User: The target is a carrier domain-containing protein from Chitinophaga: MIDTQKFLQEFKEQYVDGEATGMTMDSEFKKFPSWDSLTAISLLAEIKYRYNVDIEEDELNGCSRVADVYHLIEKKIAHA
The starting binder is a 78-residue minibinder: SSIGLDLAIKKRIKELAPLAFEAEVAGKDPIPLLFEILSLISKIEDPEITKEGFEIMFEAKPKIKAYRKAQRAAGAAQ

Computed backbone of the complex, before any changes:
Amino acid sequence: MIDTQKFLQEFKEQYVDGEATGMTMDSEFKKFPSWDSLTAISLLAEIKYRYNVDIEEDELNGCSRVADVYHLIEKKIAHA
Amino acid sequence: SSIGLDLAIKKRIKELAPLAFEAEVAGKDPIPLLFEILSLISKIEDPEITKEGFEIMFEAKPKIKAYRKAQRAAGAAQ
């Protein structure tokens, strides 16, 4: 089981410092100021590194809230 | 894959990482290079060499992030 506080902190770290302040599991992560293609690939790489899970760019684009990404990772771990 | 092949892949990652930053600074898209790096990391079999590949990628990230932050601040001031 993934620790949600650690996951949220790791998620926020992919953004530019100070631009993910106030992000929660319910936040729409693509609406934060430093969301861009670099943030997207940084998330994919971090997730692969930490959880050994491959998330396709289209799968990430289908998520809207931070919690959606959390649940997608859990689903992939369960089916690994 | 042998240790020799894994080390060659790591060497390729080390070559590509600065090119991604150079592309960003030149106004070109760094993302294909970053995806190529991630693809190369996935081909490494030795877990320690895999970890080193990720470390190279993660060292490049703060430089590109800082550059984009500066560029956005400059654009907003326009």
């Amino acid at each position: 089981m993934i620790d949600t506080q650690k996951f949220l902190q790791e998620f926020k770290e992919q953004y530019v410092d100070g631009e993910a302040t106030g992000m929660t599991m319910d936040s729409e992560f693509k609406k934060f100021p430093s969301w861009d293609s670099l943030t997207a690939i940084s998330l994919l790489a971090e997730i692969k590194y930490r959880y050994n899970v491959d998330i396709e760019e289209d799968e990430l684009n289908g998520c809207s809230r931070v919690a959606d990404v959390y649940h997608l990772i859990e689903k992939k771990i369960a089916h690994a | 894959s042998s240790i020799g092949l894994d080390l060659a892949i790591k060497k390729r990652i080390k070559e590509l990482a600065p090119l991604a930053f150079e592309a960003e600074v030149a106004g070109k898209d760094p993302i294909p290079l970053l995806f190529e790096i991630l693809s190369l990391i996935s081909k490494i079999e030795d877990p320690e060499i895999t970890k080193e590949g990720f470390e190279i990628m993660f060292e490049a990230k703060p430089k590109i992030k800082a550059y984009r932050k500066a560029q956005r601040a400059a654009g907003a001031a326009q």
Where do they meet?

Reply: The binder's second and third helices cover a largely helical target surface. Its hydrophobic residues lie against the target's Leu38, Ile41, Leu44, Ala45 and Tyr49, while its arginines pair with Asp36 and Glu19 in nearby loops. All structures and binding outcomes here are computed, not measured.

User: With this binder as the reference, what does F58L do?

Reply: It is expected to hurt. The binder's Phe58 rests on the target's Ala45 and Tyr49, and with leucine no reliable pose emerges. The smaller side chain may cover that patch less well than a ring.

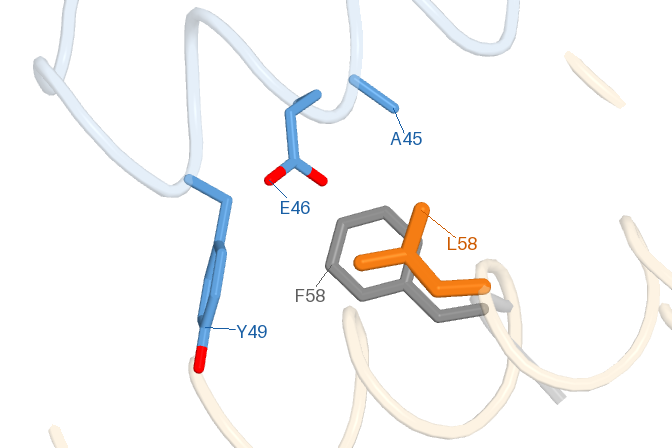
F58L by the target's Ala45, Glu46 and Tyr49, with the old side chain gray, the new one orange and target residues blue. Throughout, dashed lines are the polar contacts of just the one model drawn; the text follows the consensus of the predictions, so the two can differ.

User: What about F35W+F58V+I64V?

Reply: This design is predicted to impair binding severely. The original side chains contact the target's Ile41, Leu44 and Glu57 (from position 35), Ala45 and Tyr49 (from 58), and Leu38 (from 64). The new placement is uncertain, and no single mutation can be blamed.

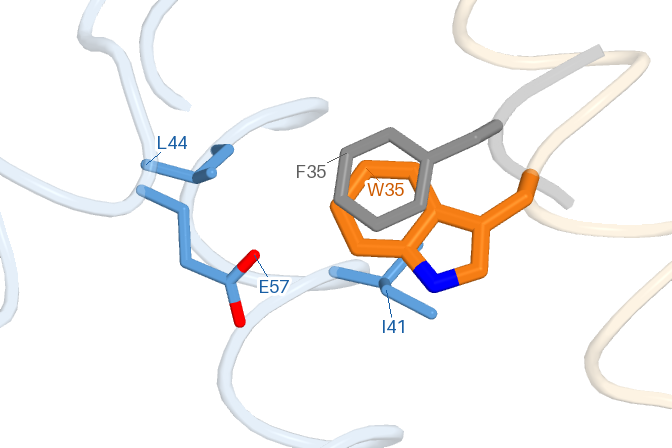
F35W near the target's Ile41, Leu44 and Glu57.

User: And R68N?

Reply: That is expected to hurt, leaving no dependable pose. The binder's Arg68 forms a salt bridge with the target's Asp36 and leans on its Leu38. Short, neutral asparagine probably cannot do both jobs.

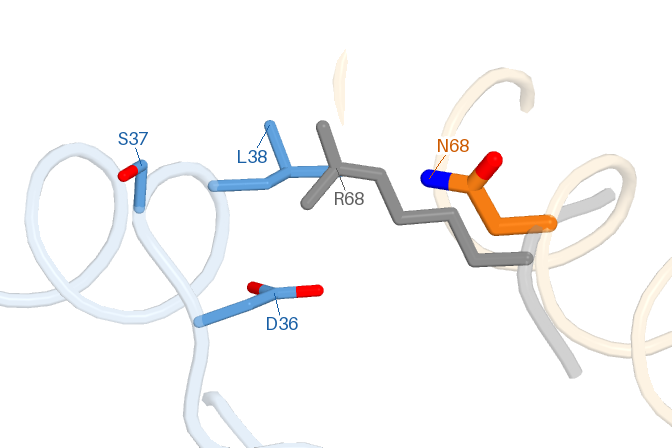
R68N near the target's Asp36, Ser37 and Leu38.

User: How does I64L+R68Y fare?

Reply: It is expected to hurt badly. Both original residues touch the target's Leu38, and tyrosine lacks the charge to pair with Asp36. Either change could matter, as the model cannot settle on a complex.

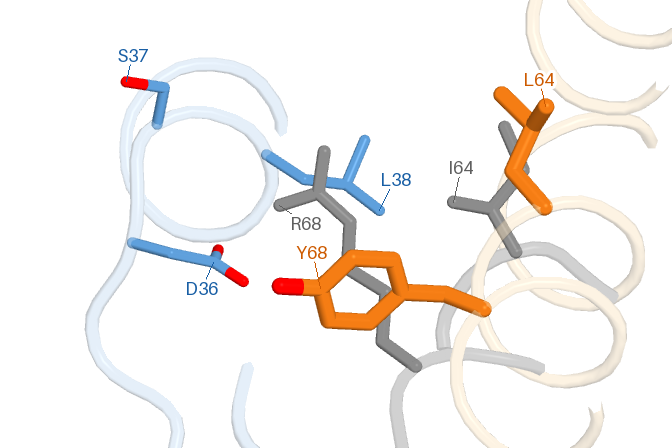
I64L+R68Y beside the target's Asp36, Ser37 and Leu38.

User: What happens with M57Q+F58W?

Reply: Predicted binding is essentially unchanged, so the reference stays. Gln57 only grazes the target's Ile41 and Ala45, which methionine covers, while Trp58 keeps Tyr49 but loses Ala45. Another aromatic seems tolerable at 58, at least in this pairing.

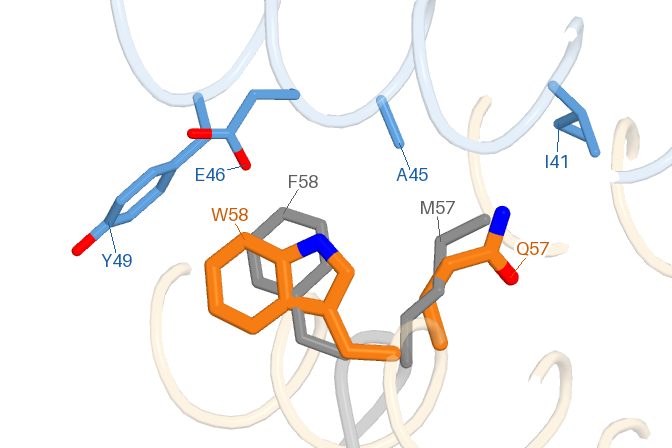
M57Q+F58W with the target's Ile41, Ala45, Glu46 and Tyr49.

User: And L38S+K65L+R72A?

Reply: Together they are predicted to impair binding sharply. They replace side chains that pack on the target's Ala45, hydrogen-bond to its Glu13 backbone and pair with its Glu19, respectively. Without a trustworthy pose, their effects cannot be separated.

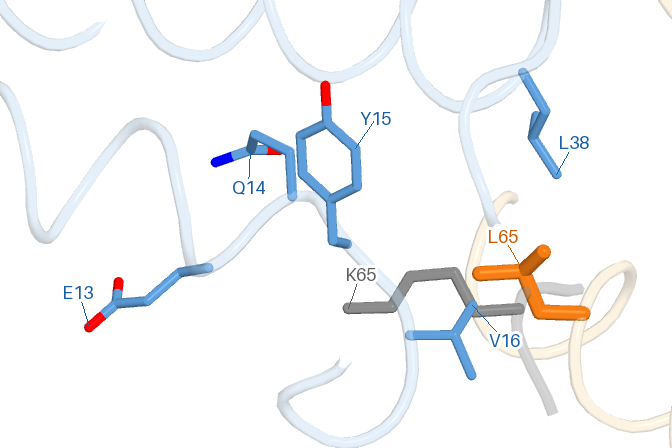
K65L near the target's Glu13, Gln14, Val16 and Leu38.

User: What does F35W+K65A do?

Reply: It is predicted to improve binding and becomes the reference. Trp35 keeps phenylalanine's target partners, Ile41, Leu44 and Glu57, perhaps covering them more fully. Ala65 gives up the hydrogen bond to the target's Glu13 and just brushes its Leu38. That bond appears dispensable, though neither mutation can take sole credit.

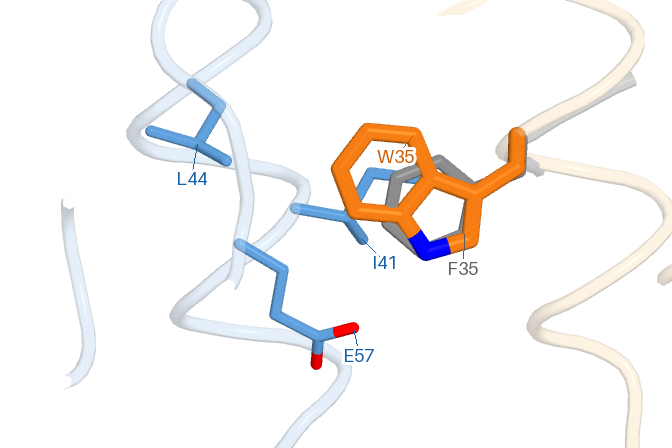
F35W against the target's Ile41, Leu44 and Glu57.

User: What about K61Q on that reference?

Reply: It is expected to make little difference and is not kept. Here Lys61 hydrogen-bonds to the target's Ser42, whereas glutamine only rests against it. The binder's Leu38 also picks up the target's Leu44.

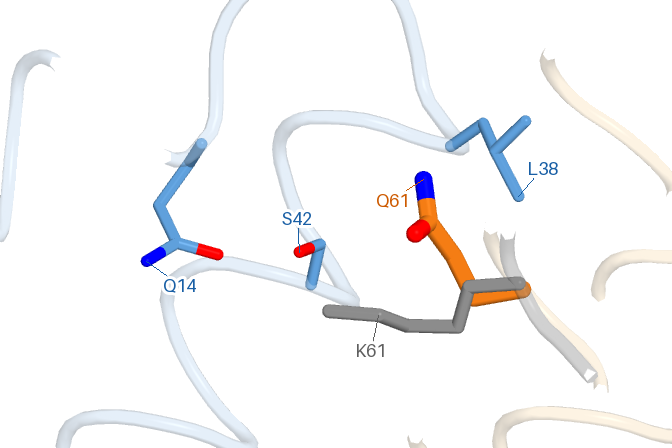
K61Q near the target's Gln14, Leu38 and Ser42.

User: And I31L+L38Y?

Reply: This pair is expected to hurt. Leu31 keeps the target's Ser37 but loses its Leu38, while Tyr38 adds Leu44 to the existing Ala45 contact. The lost packing or a poorly fitting ring may outweigh that gain.

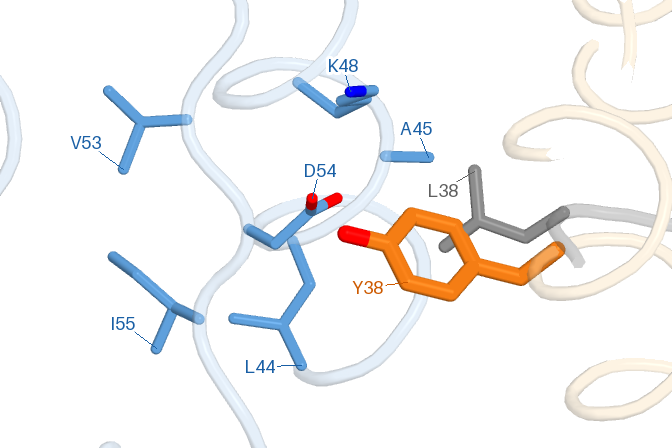
L38Y with the target's Leu44, Ala45 and Lys48.

User: How about M57V+K61L+A65V?

Reply: Predicted binding holds about level, and the reference stands. Val57 loses the target's Ile41 and Ala45, and Leu61 touches Ser42 without the hydrogen bond. Possibly compensating, Val65 packs on the target's Leu38, while the binder's Ile31 and Arg72 reach Ile41 and Asp36, respectively.

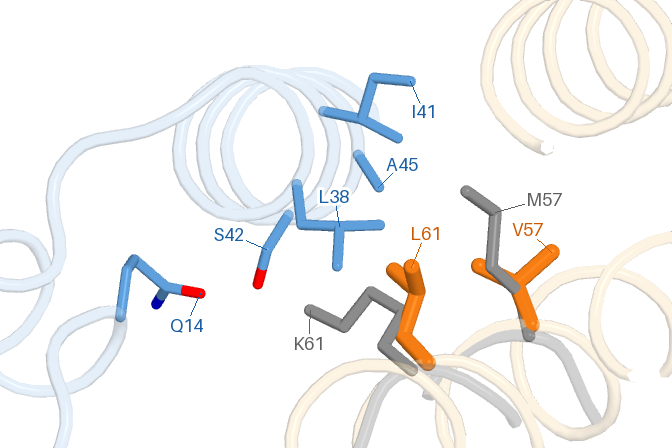
M57V+K61L near the target's Leu38, Ile41, Ser42 and Ala45.

User: What does E59K+K61Q+A66R do?

Reply: It is predicted to improve binding greatly and becomes the reference. Unlike alanine, Arg66 reaches the target's Asp17 in a salt bridge. The binder's Lys69 now pairs with Asp17 and Glu19, and its Ala65 meets Val16. Gln61 trades the Ser42 hydrogen bond for one to the target's Leu38 backbone, while position 59 still makes no lasting contact. Since K61Q alone changes little, charge pairing with the acidic loop is a plausible explanation.

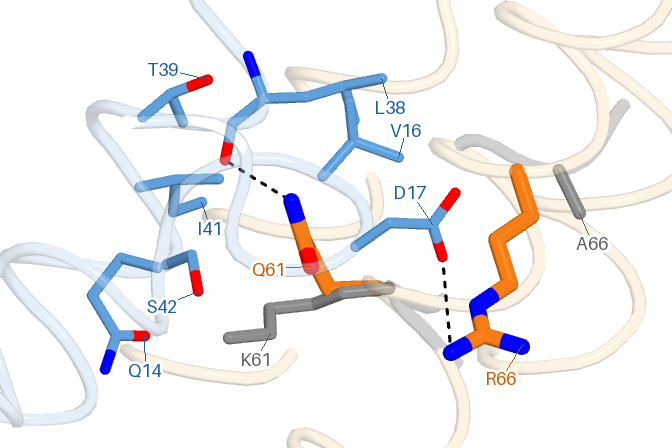
K61Q+A66R with the target's Val16, Asp17, Leu38 and Ser42.

User: And L38F+S42D+K69N?

Reply: That design is expected to hurt considerably. Phe38 adds contacts with the target's Leu44 and Lys48, and Asp42 pairs with Lys48 but sits near the like-charged Asp54. Asn69 loses the bridges to the target's Asp17 and Glu19, and the binder's Arg66 bridge and Gln61 hydrogen bond vanish too. These polar losses probably outweigh the added packing.

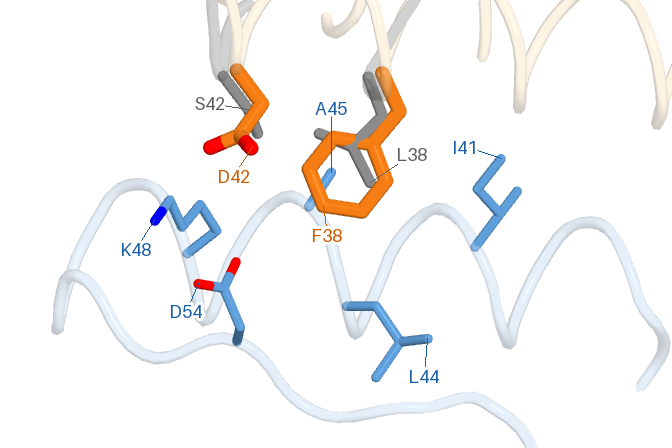
L38F+S42D near the target's Leu44, Ala45, Lys48 and Asp54.

User: What about L34V+L38M?

Reply: They are predicted to impair binding strongly, although position 34 still touches the target's Ile41 and position 38 its Ala45. Elsewhere, the binder's Met57 loses Ile41 and its Lys69 loses its salt bridges, suggesting that altered core packing shifts the binder.

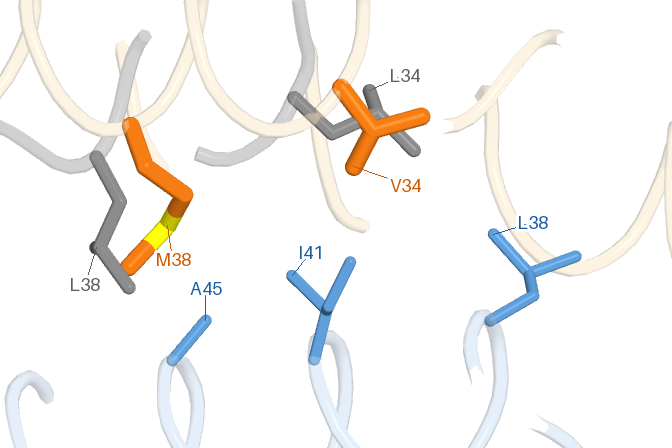
L34V+L38M beside the target's Leu38, Ile41 and Ala45.

User: How does I31L+I64A fare?

Reply: It is expected to hurt a great deal, and the pose becomes uncertain. Both isoleucines contact the target's Leu38, so reshaping one and shortening the other may leave it poorly enclosed.

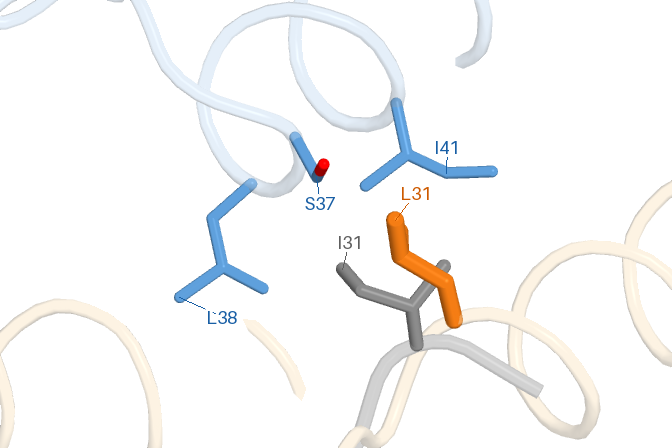
I31L near the target's Ser37, Leu38 and Ile41.

User: And E24S?

Reply: This is predicted to impair binding. Position 24, in the binder's first helix, has no stable target contact either way. The binder's Gln61 loses its backbone hydrogen bond and its Phe54 gains the target's Ala45, but the contacts do not explain why.

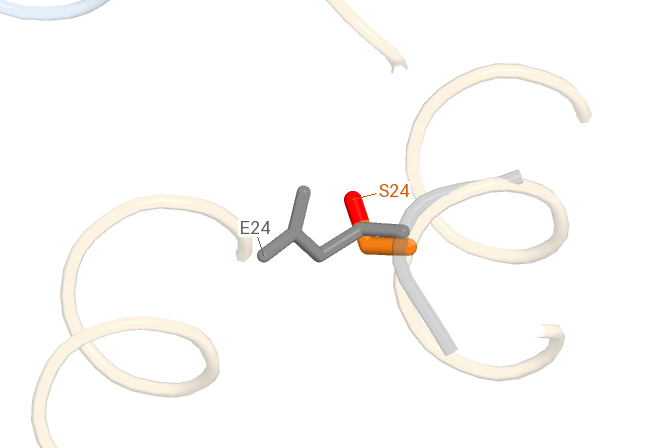
E24S, with no target residue close enough to draw.

User: What does M57F do?

Reply: It is expected to help and becomes the reference. Phenylalanine keeps methionine's contacts with the target's Ile41 and Ala45 and adds Ser42, while the binder's Leu38 gains Ile41. The broad ring likely covers this helix face better, although designs with less contact here can break even.

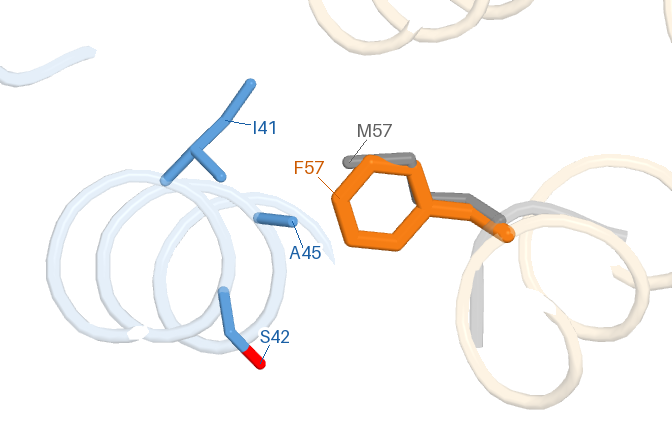
M57F against the target's Ile41, Ser42 and Ala45.

User: And F57R+Q61L+K69N?

Reply: The combination is predicted to impair binding heavily, with no credible pose. It puts a charge where Phe57 meets the target's Ile41 and Ala45, and removes the groups that bond to its Leu38 backbone, Asp17 and Glu19. Any of these could contribute.

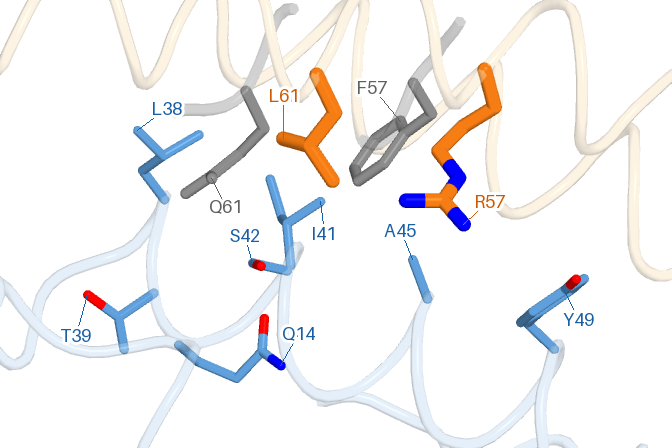
F57R+Q61L near the target's Leu38, Ile41, Ser42 and Ala45.

User: Which design comes out best?

Reply: The one carrying F35W+M57F+E59K+K61Q+K65A+A66R, which has a confidently modelled interface and is predicted to bind far better than the starting binder: SSIGLDLAIKKRIKELAPLAFEAEVAGKDPIPLLWEILSLISKIEDPEITKEGFEIFFKAQPKIARYRKAQRAAGAAQ

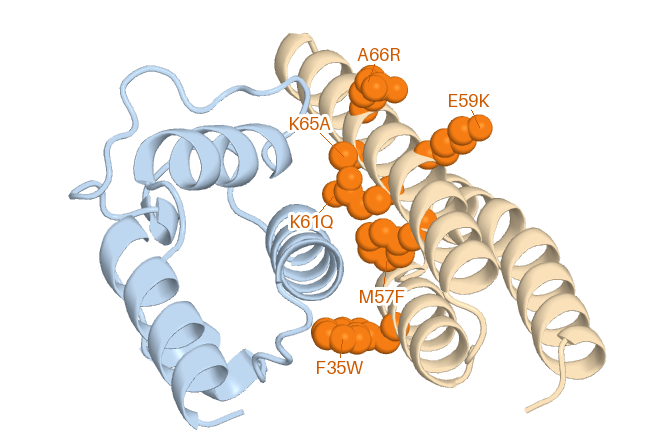
The final complex, with the target pale blue, the binder pale orange and side chains that differ from the start as orange spheres.

User: So what does this target want from a binder?

Reply: The predictions favor a hydrophobic center with positive charges alongside. The binder's aromatic Trp35, Phe54, Phe57 and Phe58 cover the target helix from Ile41 to Tyr49, supported by Leu34 and Leu38. Its Ile31 and Ile64 flank the target's Leu38, whose backbone hydrogen-bonds to Gln61.

At the edge, the binder's Arg66 pairs with the target's Asp17, Lys69 with Asp17 and Glu19, and Arg68 and Arg72 with Asp36. Small Ala65 fits against the target's Val16.

The predictions argue against leucine at binder position 58, asparagine at 68 and serine at the distant position 24. Every design altering 31, 34, 38, 64 or 69 also fares worse, though always with several mutations at once. They favor keeping the aliphatic core and the salt bridges intact, since extra contacts alone do not ensure better predicted binding.